# Nanobody interface design against NusA

The target is the probable transcription termination protein NusA from Archaea.

Target sequence: MKIKYDISLMKFMSLFENLTHASLKDCFIDEKTNTLVFVVQPGQIGKALGKKAANVKKLENKLQRKIRIIEYHPDKLEFIRNMIMPLRAEDISADEEGIVTITGSDTKTKGLIIGRNAQNLRNLEANVRRYFDVKEIKVV

Starting nanobody, numbered sequentially along the chain: QLQLVESGGGLVQAGGSMRLSCAASGSISVDAMGWHRQAPGKQRELVAAIAGGSTLYDDSVKGRFTISRDNTKNTVYLQMNSLKVEDTAVYYCARFRLPPDFKIYWGQGTQVTVSS

This is the structural model for those sequences.
Amino acid sequence: MKIKYDISLMKFMSLFENLTHASLKDCFIDEKTNTLVFVVQPGQIGKALGKKAANVKKLENKLQRKIRIIEYHPDKLEFIRNMIMPLRAEDISADEEGIVTITGSDTKTKGLIIGRNAQNLRNLEANVRRYFDVKEIKVV
Amino acid sequence: QLQLVESGGGLVQAGGSMRLSCAASGSISVDAMGWHRQAPGKQRELVAAIAGGSTLYDDSVKGRFTISRDNTKNTVYLQMNSLKVEDTAVYYCARFRLPPDFKIYWGQGTQVTVSS
């Protein structure tokens, strides 16, 4: 993954650290959703979100854009579980070929994970590939 | 570890000018650098940043403050003109580490006090 050096990143990092005091792993713009994503180091999600997730709203107000805060996990499947939050899977597993299967709890949840024309699912694959090898993600 | 030492702060009358300096113990030529400030009882906030040929300023200081650097001296500057009482704060130099670390390193700070 190419990481472009951008002066606006300084603003994002500064505001995030000054508001939350949480340690970052990564910061990027999800261009499909036009969302600024902060990926925090393991154990940092509570500090990052703040009481009742107040820090998300503060960041959105200051930056005038959608914000998402996600906790990194060194286990690929646990990271995917974090990536789909607040949606909840019954199960997430992977085979030896790198195909990940998410088992949805109901039809509505499966639909939200997949999205229209599978666009959310393809976006999830792209974002997960920032950190892990994944051949395909399926929802059942 | 790169050390950052700020200097140049002090007391100045409103409408006056002041230049802050941040001396680094090593090369800053490829680093992203910035100035932050923290007024009493407030959150620390980014004032200005410089990376490569690009600069960024907080709206409250645009047109009045200028960030610059001299890579041969490993020094970052903040020129502050038309100072207001509201600019009173401790000013911190910062170095931004890029991926994979995504970390901000801070100097010790220098006090700027603007009197009316």

All structures and effects on binding here are computational predictions, not measurements.

## CDR3 and the target helix

The predicted affinity conferred by changing binder phenylalanine 96 to methionine roughly equals that of the starting design. Phe96 rests against target Met10 and Met13, whereas Met96 keeps only Met10. The binder shifts: its His36 leaves target Ser14, while its Leu98 and Pro99 gain contacts that may compensate. Phe96 stays.

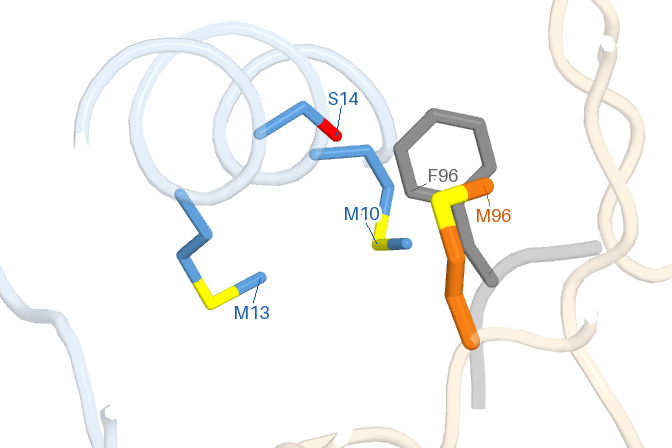
Phenylalanine 96 to methionine, with the old side chain gray, the new one orange, and target Met10, Met13 and Ser14 blue. Here and below, any dashes link polar atoms that lie close in one sampled model; the description keeps to bonds found in a majority of the models.

With leucine 98 to phenylalanine and aspartate 101 to glutamate in place, the modelled binder appears to match the starting design. Phe98 keeps target Tyr5 and adds Met13, while Glu101 finds no stable partner. Binder Ala32 and Ala51 lose Tyr5, perhaps cancelling the gain, and neither change is kept.

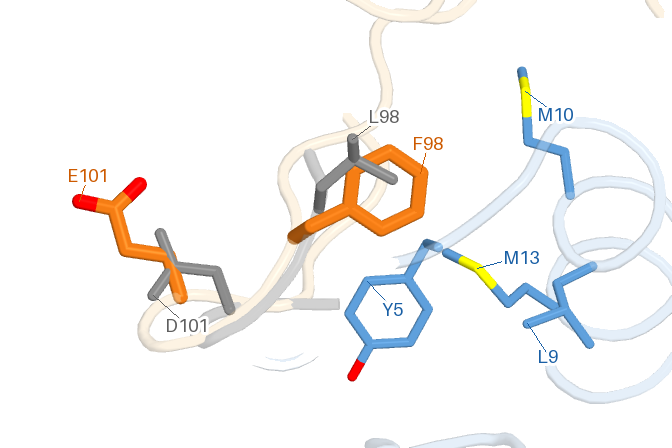
Leucine 98 to phenylalanine and aspartate 101 to glutamate, with target Tyr5, Leu9, Met10 and Met13.

## CDR2 and target Ile7

The threonine 55 to tyrosine variant is predicted to bind about as strongly as the starting design. Either side chain only grazes target Ile7, so the ring seems to add little useful surface. Thr55 stays.

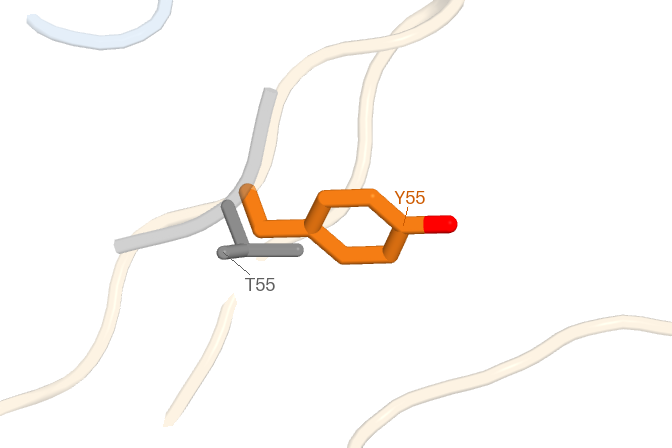
Threonine 55 to tyrosine, with no target residue near enough to draw.

Here is the computed call for leucine 56 to isoleucine: binding is essentially flat. Ile56 preserves the hydrophobic contact with target Ile7 and adds Ser8. Elsewhere the binder gains a salt bridge to target Lys25 but loses packing against Ser14, apparently an even trade, and the change is dropped.

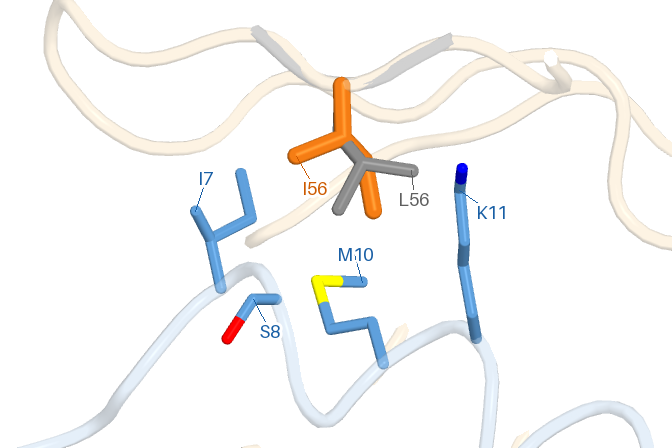
Leucine 56 to isoleucine near target Ile7, Ser8, Met10 and Lys11, with the old binder laid onto the new pose.

## Position 54 and the start of CDR3

Following serine 54 to arginine and phenylalanine 96 to tryptophan, predicted binding is greatly reduced from the start. Ser54 originally touches target Ile7, and Phe96 covers Met10 and Met13. Both replacements are larger and might crowd the helix, but the variant cannot be placed reliably, so no contacts support that idea.

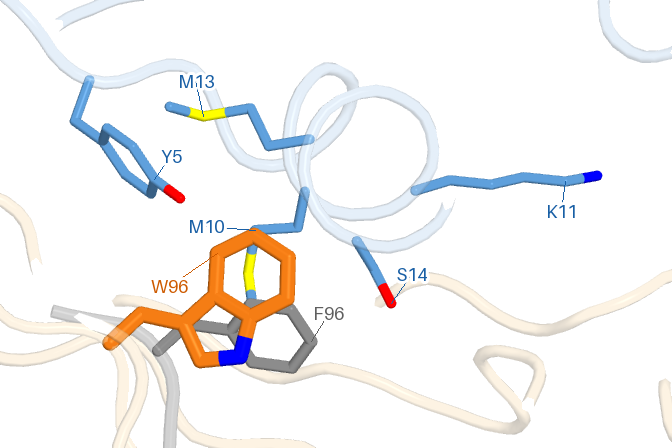
Phenylalanine 96 to tryptophan, with target Tyr5, Met10, Met13 and Ser14.

Computational scoring of serine 54 to methionine with arginine 97 to serine places the pair below the starting design. The old residues contribute a contact with target Ile7 and a faint touch on Met13. The new binding orientation is uncertain, leaving the cause unresolved.

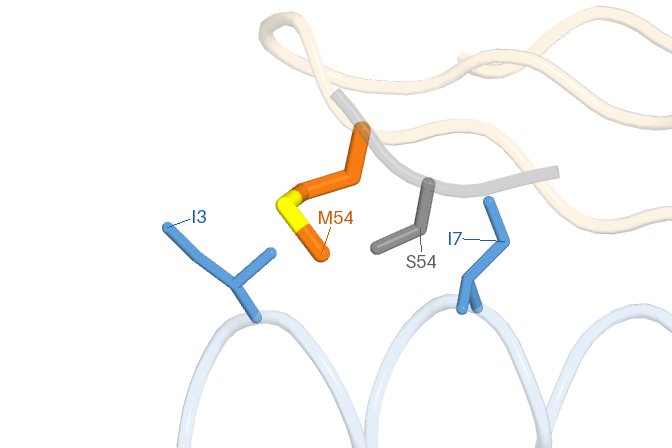
Serine 54 to methionine, with target Ile3 and Ile7.

## Position 104 beside target Met13 and Glu17

The expected affinity conferred by isoleucine 104 to lysine trails that of the starting design. Ile104 lies against target Met13 and Glu17. Lysine could in principle pair with the glutamate, but no trustworthy complex emerges, suggesting that the branched hydrophobic side chain matters more than an opposite charge.

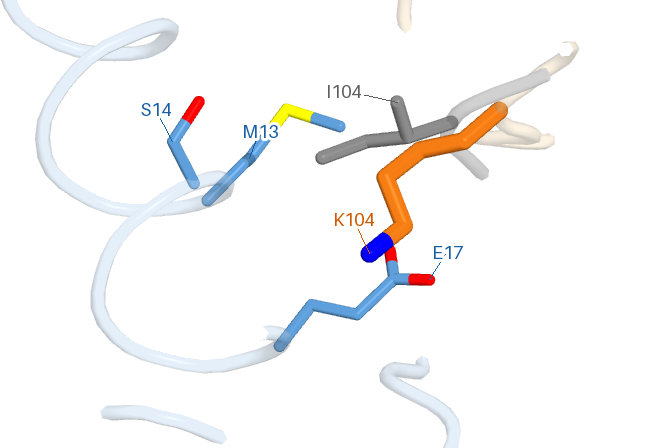
Isoleucine 104 to lysine, laid onto the earlier pose beside target Met13, Ser14 and Glu17.

With isoleucine 104 to asparagine in place, the binder is predicted to underperform the starting design by a wide margin. Again there is no dependable pose. A short polar amide is probably a poor substitute for isoleucine against target Met13.

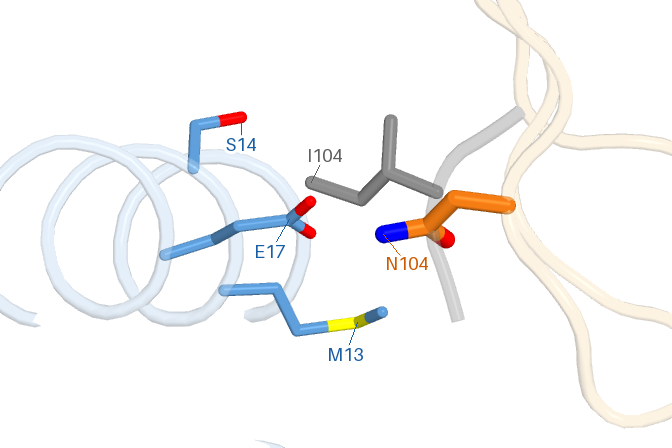
Isoleucine 104 to asparagine, laid onto the earlier pose beside target Met13, Ser14 and Glu17.

## The binder loops, target helix and neighbouring strand

The variant with serine 29 to alanine and phenylalanine 102 to alanine is predicted to bind more strongly than the starting design. Phe102 spans target Leu9, Met13 and the stretch from Leu24 to Cys27. Ala102 keeps Met13 and forms a backbone-to-backbone hydrogen bond with Lys25 in the target strand. Binder Pro99 now meets target Leu9 and Cys27, and framework Gln43 reaches target Asn18.

Removing the ring may let CDR3 settle against the strand. Position 29 has no lasting contact in either form, but this step does not separate the two changes. Both carry forward in the best design so far.

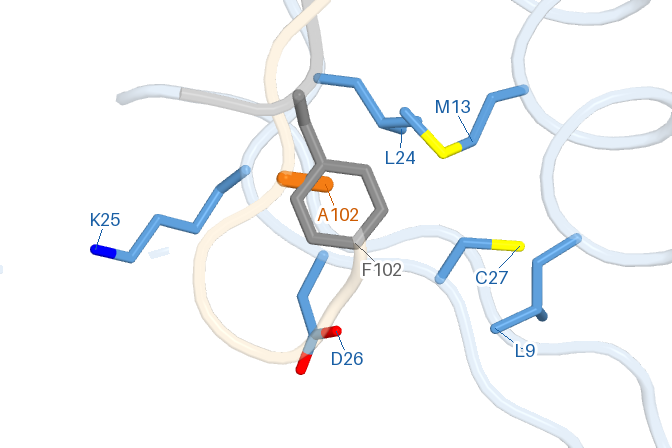
Phenylalanine 102 to alanine, with target Leu9, Met13 and Leu24 through Cys27.

Here is the computed call for alanine 51 to lysine with leucine 98 to asparagine: binding is sharply down from the best design so far. Both old residues only brush the target. Lys51 hydrogen bonds to the backbone of target Tyr5 and leans on Ile7, while Asn98 makes little contact. However, binder Pro99 trades target Leu9 and Cys27 for Ile3, Tyr5 and Asp26, and binder Ala102 loses Met13. That rearrangement plausibly outweighs the new bond.

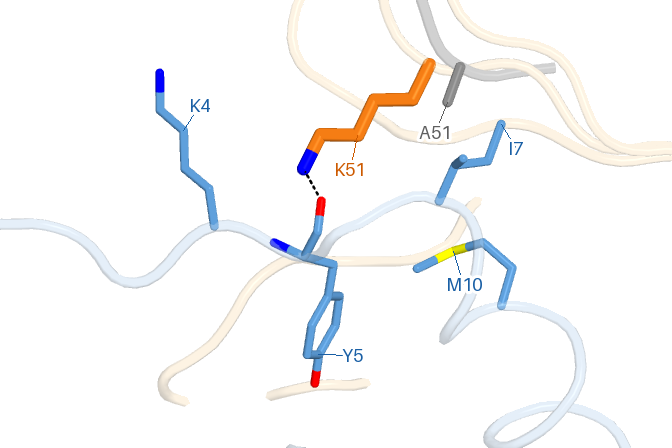
Alanine 51 to lysine, with target Lys4, Tyr5, Ile7 and Met10.

Following arginine 97 to phenylalanine and leucine 98 to tyrosine, modelled binding is greatly reduced relative to the best design so far. Phe97, like the arginine, only skims target Met13, while Tyr98 replaces light contacts with packing against target Tyr5. Binder Pro99 again leaves target Leu9 and Cys27 and meets Asp26, suggesting that its placement counts for more than added contacts.

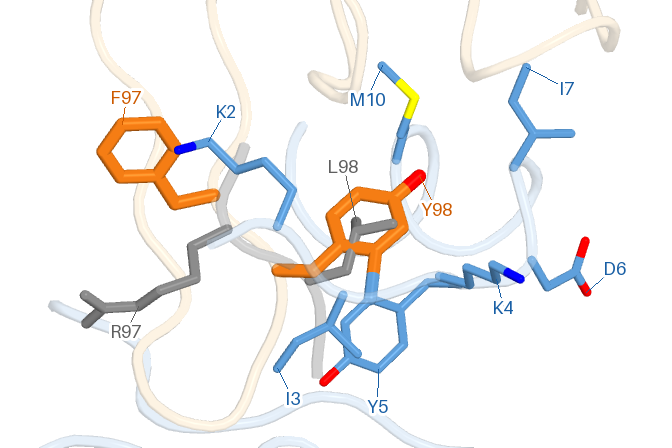
Arginine 97 to phenylalanine and leucine 98 to tyrosine, with target Lys2 through Ile7 and Met10.

Computational scoring of phenylalanine 96 to tryptophan with aspartate 101 to glycine places the pair below the best design so far. Trp96 retains target Met10 and Met13 and adds hydrogen bonds to Ser14 and the Met10 backbone. Gly101 exchanges a salt bridge with target Lys25 for a backbone hydrogen bond, and binder Pro99 loses target Leu9. The missing charge, a looser loop or the larger ring could each be responsible.

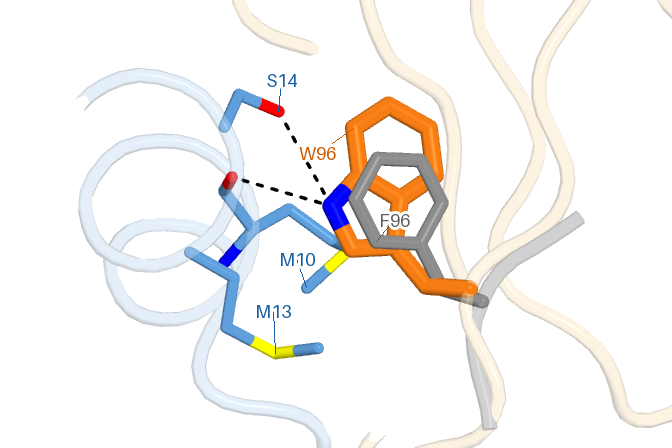
Phenylalanine 96 to tryptophan, with target Met10, Met13 and Ser14.

The predicted affinity conferred by serine 54 to valine and alanine 102 to histidine falls far short of that of the best design so far. Ser54 only grazes target Ile7, whereas Ala102 engages Met13 and the Lys25 backbone. Histidine may suit that close approach poorly, but the variant's placement is too uncertain to tell.

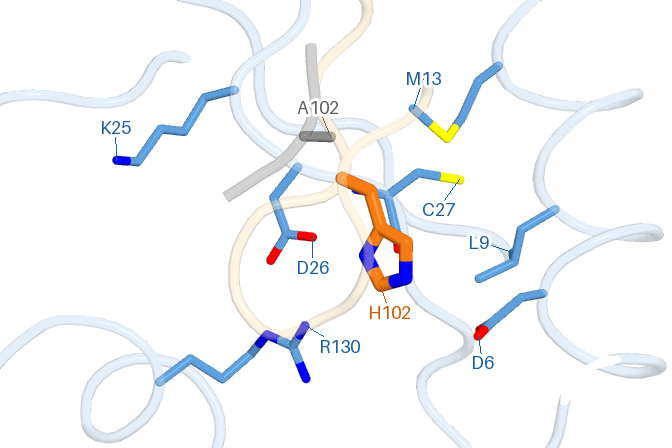
Alanine 102 to histidine, with target Leu9, Met13, Lys25, Asp26 and Cys27.

## Position 31 in CDR1

With aspartate 31 to serine in place, the modelled binder appears to outbind the best design so far. Neither residue holds a steady contact, although binder Pro99 adds target Met13 to Leu9 and Cys27. Removing a negative charge may act indirectly, but the contacts do not show how. Ser31 joins Ala29 and Ala102 in the best design so far.

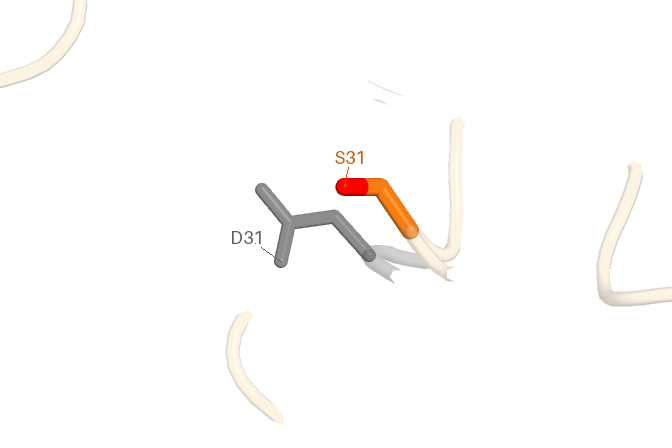
Aspartate 31 to serine, with no target residue near enough to draw.

## Along the target helix from Ile7 to Glu17

The variant with serine 54 to tryptophan and proline 99 to valine is expected to bind far less strongly than the best design so far. Ser54 lightly touches target Ile3 and Ile7, and Pro99 sits among target Leu9, Met13 and Cys27. No reliable arrangement is found for the variant. Losing proline's constraint on the loop and adding bulk at position 54 are both possible causes.

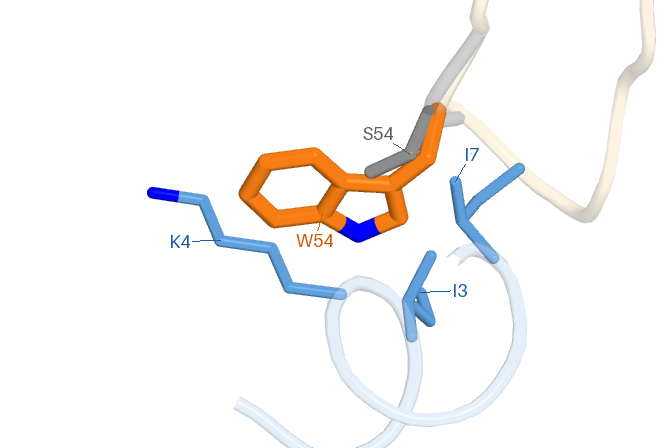
Serine 54 to tryptophan, laid onto the earlier pose beside target Ile3, Lys4 and Ile7.

Here is the computed call for glycine 52 to aspartate with isoleucine 104 to arginine: binding is steeply down from the best design so far. Asp52 brushes target Tyr5, where glycine has no stable contact. Arg104 forms a salt bridge with target Glu17 but gives up isoleucine's packing against Met13 and Glu17. Framework His36 and Gln43 also lose contacts with target Ser14, Asn18 and Leu19. The charge pair apparently cannot repay these losses.

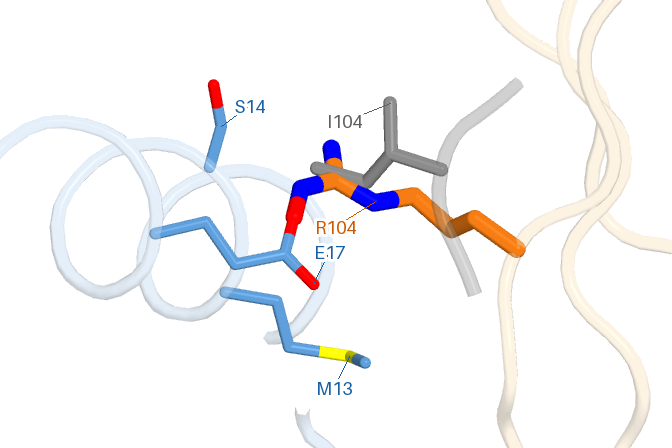
Isoleucine 104 to arginine, with target Met13, Ser14 and Glu17.

Following methionine 33 to glutamate and serine 54 to glutamine, predicted binding is reduced relative to the best design so far. The positions remain in marginal contact with target Met10 and Ile7, respectively. Binder Leu56 gains target Lys11 and binder Leu46 loses target Ser14, an exchange that does not clearly explain the decline.

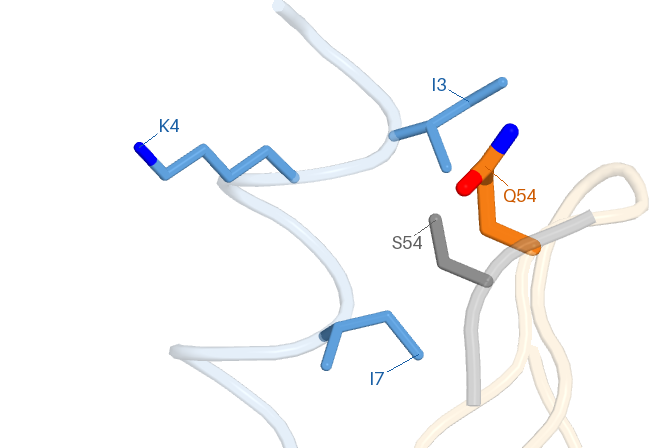
Serine 54 to glutamine, with target Ile3, Lys4 and Ile7.

Computational scoring of isoleucine 104 to histidine places it far below the best design so far. The variant has no convincing pose. Its flat, polar ring probably cannot reproduce isoleucine's fit against target Met13 and Glu17, in keeping with the other polar replacements here.

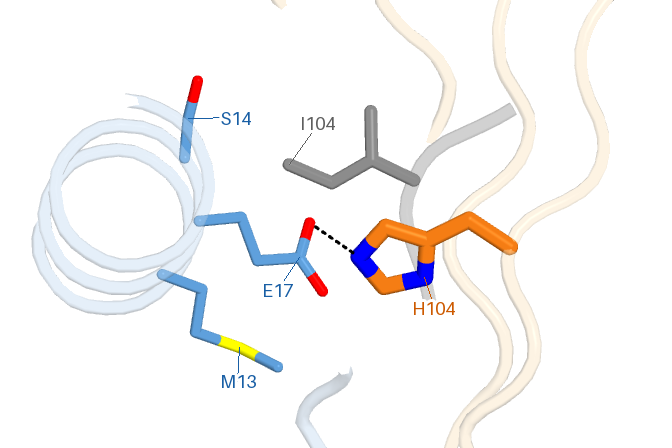
Isoleucine 104 to histidine, with target Met13, Ser14 and Glu17.

## The whole interface

The best design overall carries serine 29 to alanine, aspartate 31 to serine and phenylalanine 102 to alanine. It is predicted to bind far better than the start, with moderate confidence in the modelled interface.

Final sequence: QLQLVESGGGLVQAGGSMRLSCAASGSIAVSAMGWHRQAPGKQRELVAAIAGGSTLYDDSVKGRFTISRDNTKNTVYLQMNSLKVEDTAVYYCARFRLPPDAKIYWGQGTQVTVSS

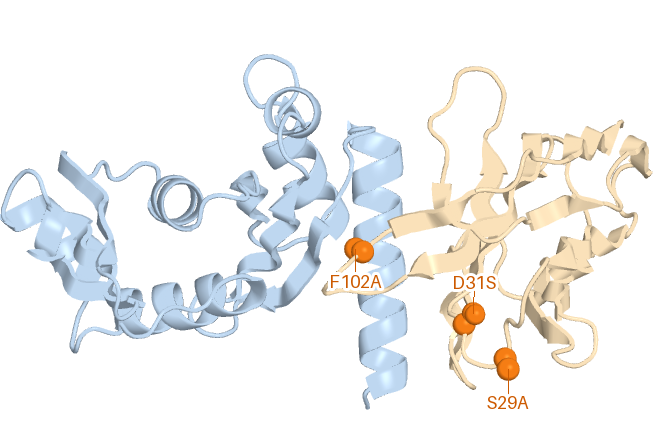
The final complex, with the target pale blue, the binder pale orange and the side chains that differ from the start as orange spheres.

The predictions favor hydrophobic cover for the target helix: binder Leu56 on Ile7, Phe96 on Met10 and Met13, and Ile104 on Met13 and Glu17. Isoleucine at 56 and methionine at 96 are tolerated in the starting design. Framework His36, Arg44 and Trp106 supply hydrogen bonds to target Ser14, Asn18 and Glu17.

Beside the strand, they favor a small binder residue at 102, bonded through its backbone to target Lys25, with binder Pro99 seated against Leu9, Met13 and Cys27. Ala102's gain is seen only together with Ala29. In CDR1, neutral serine is preferred to aspartate at 31.

The predictions most clearly disfavor polar or charged residues at binder position 104. They also count against changes that draw Pro99 off target Leu9 and Cys27, even when new contacts appear. Larger residues at 54 and tryptophan at 96 deserve caution, although each is tested only alongside another change.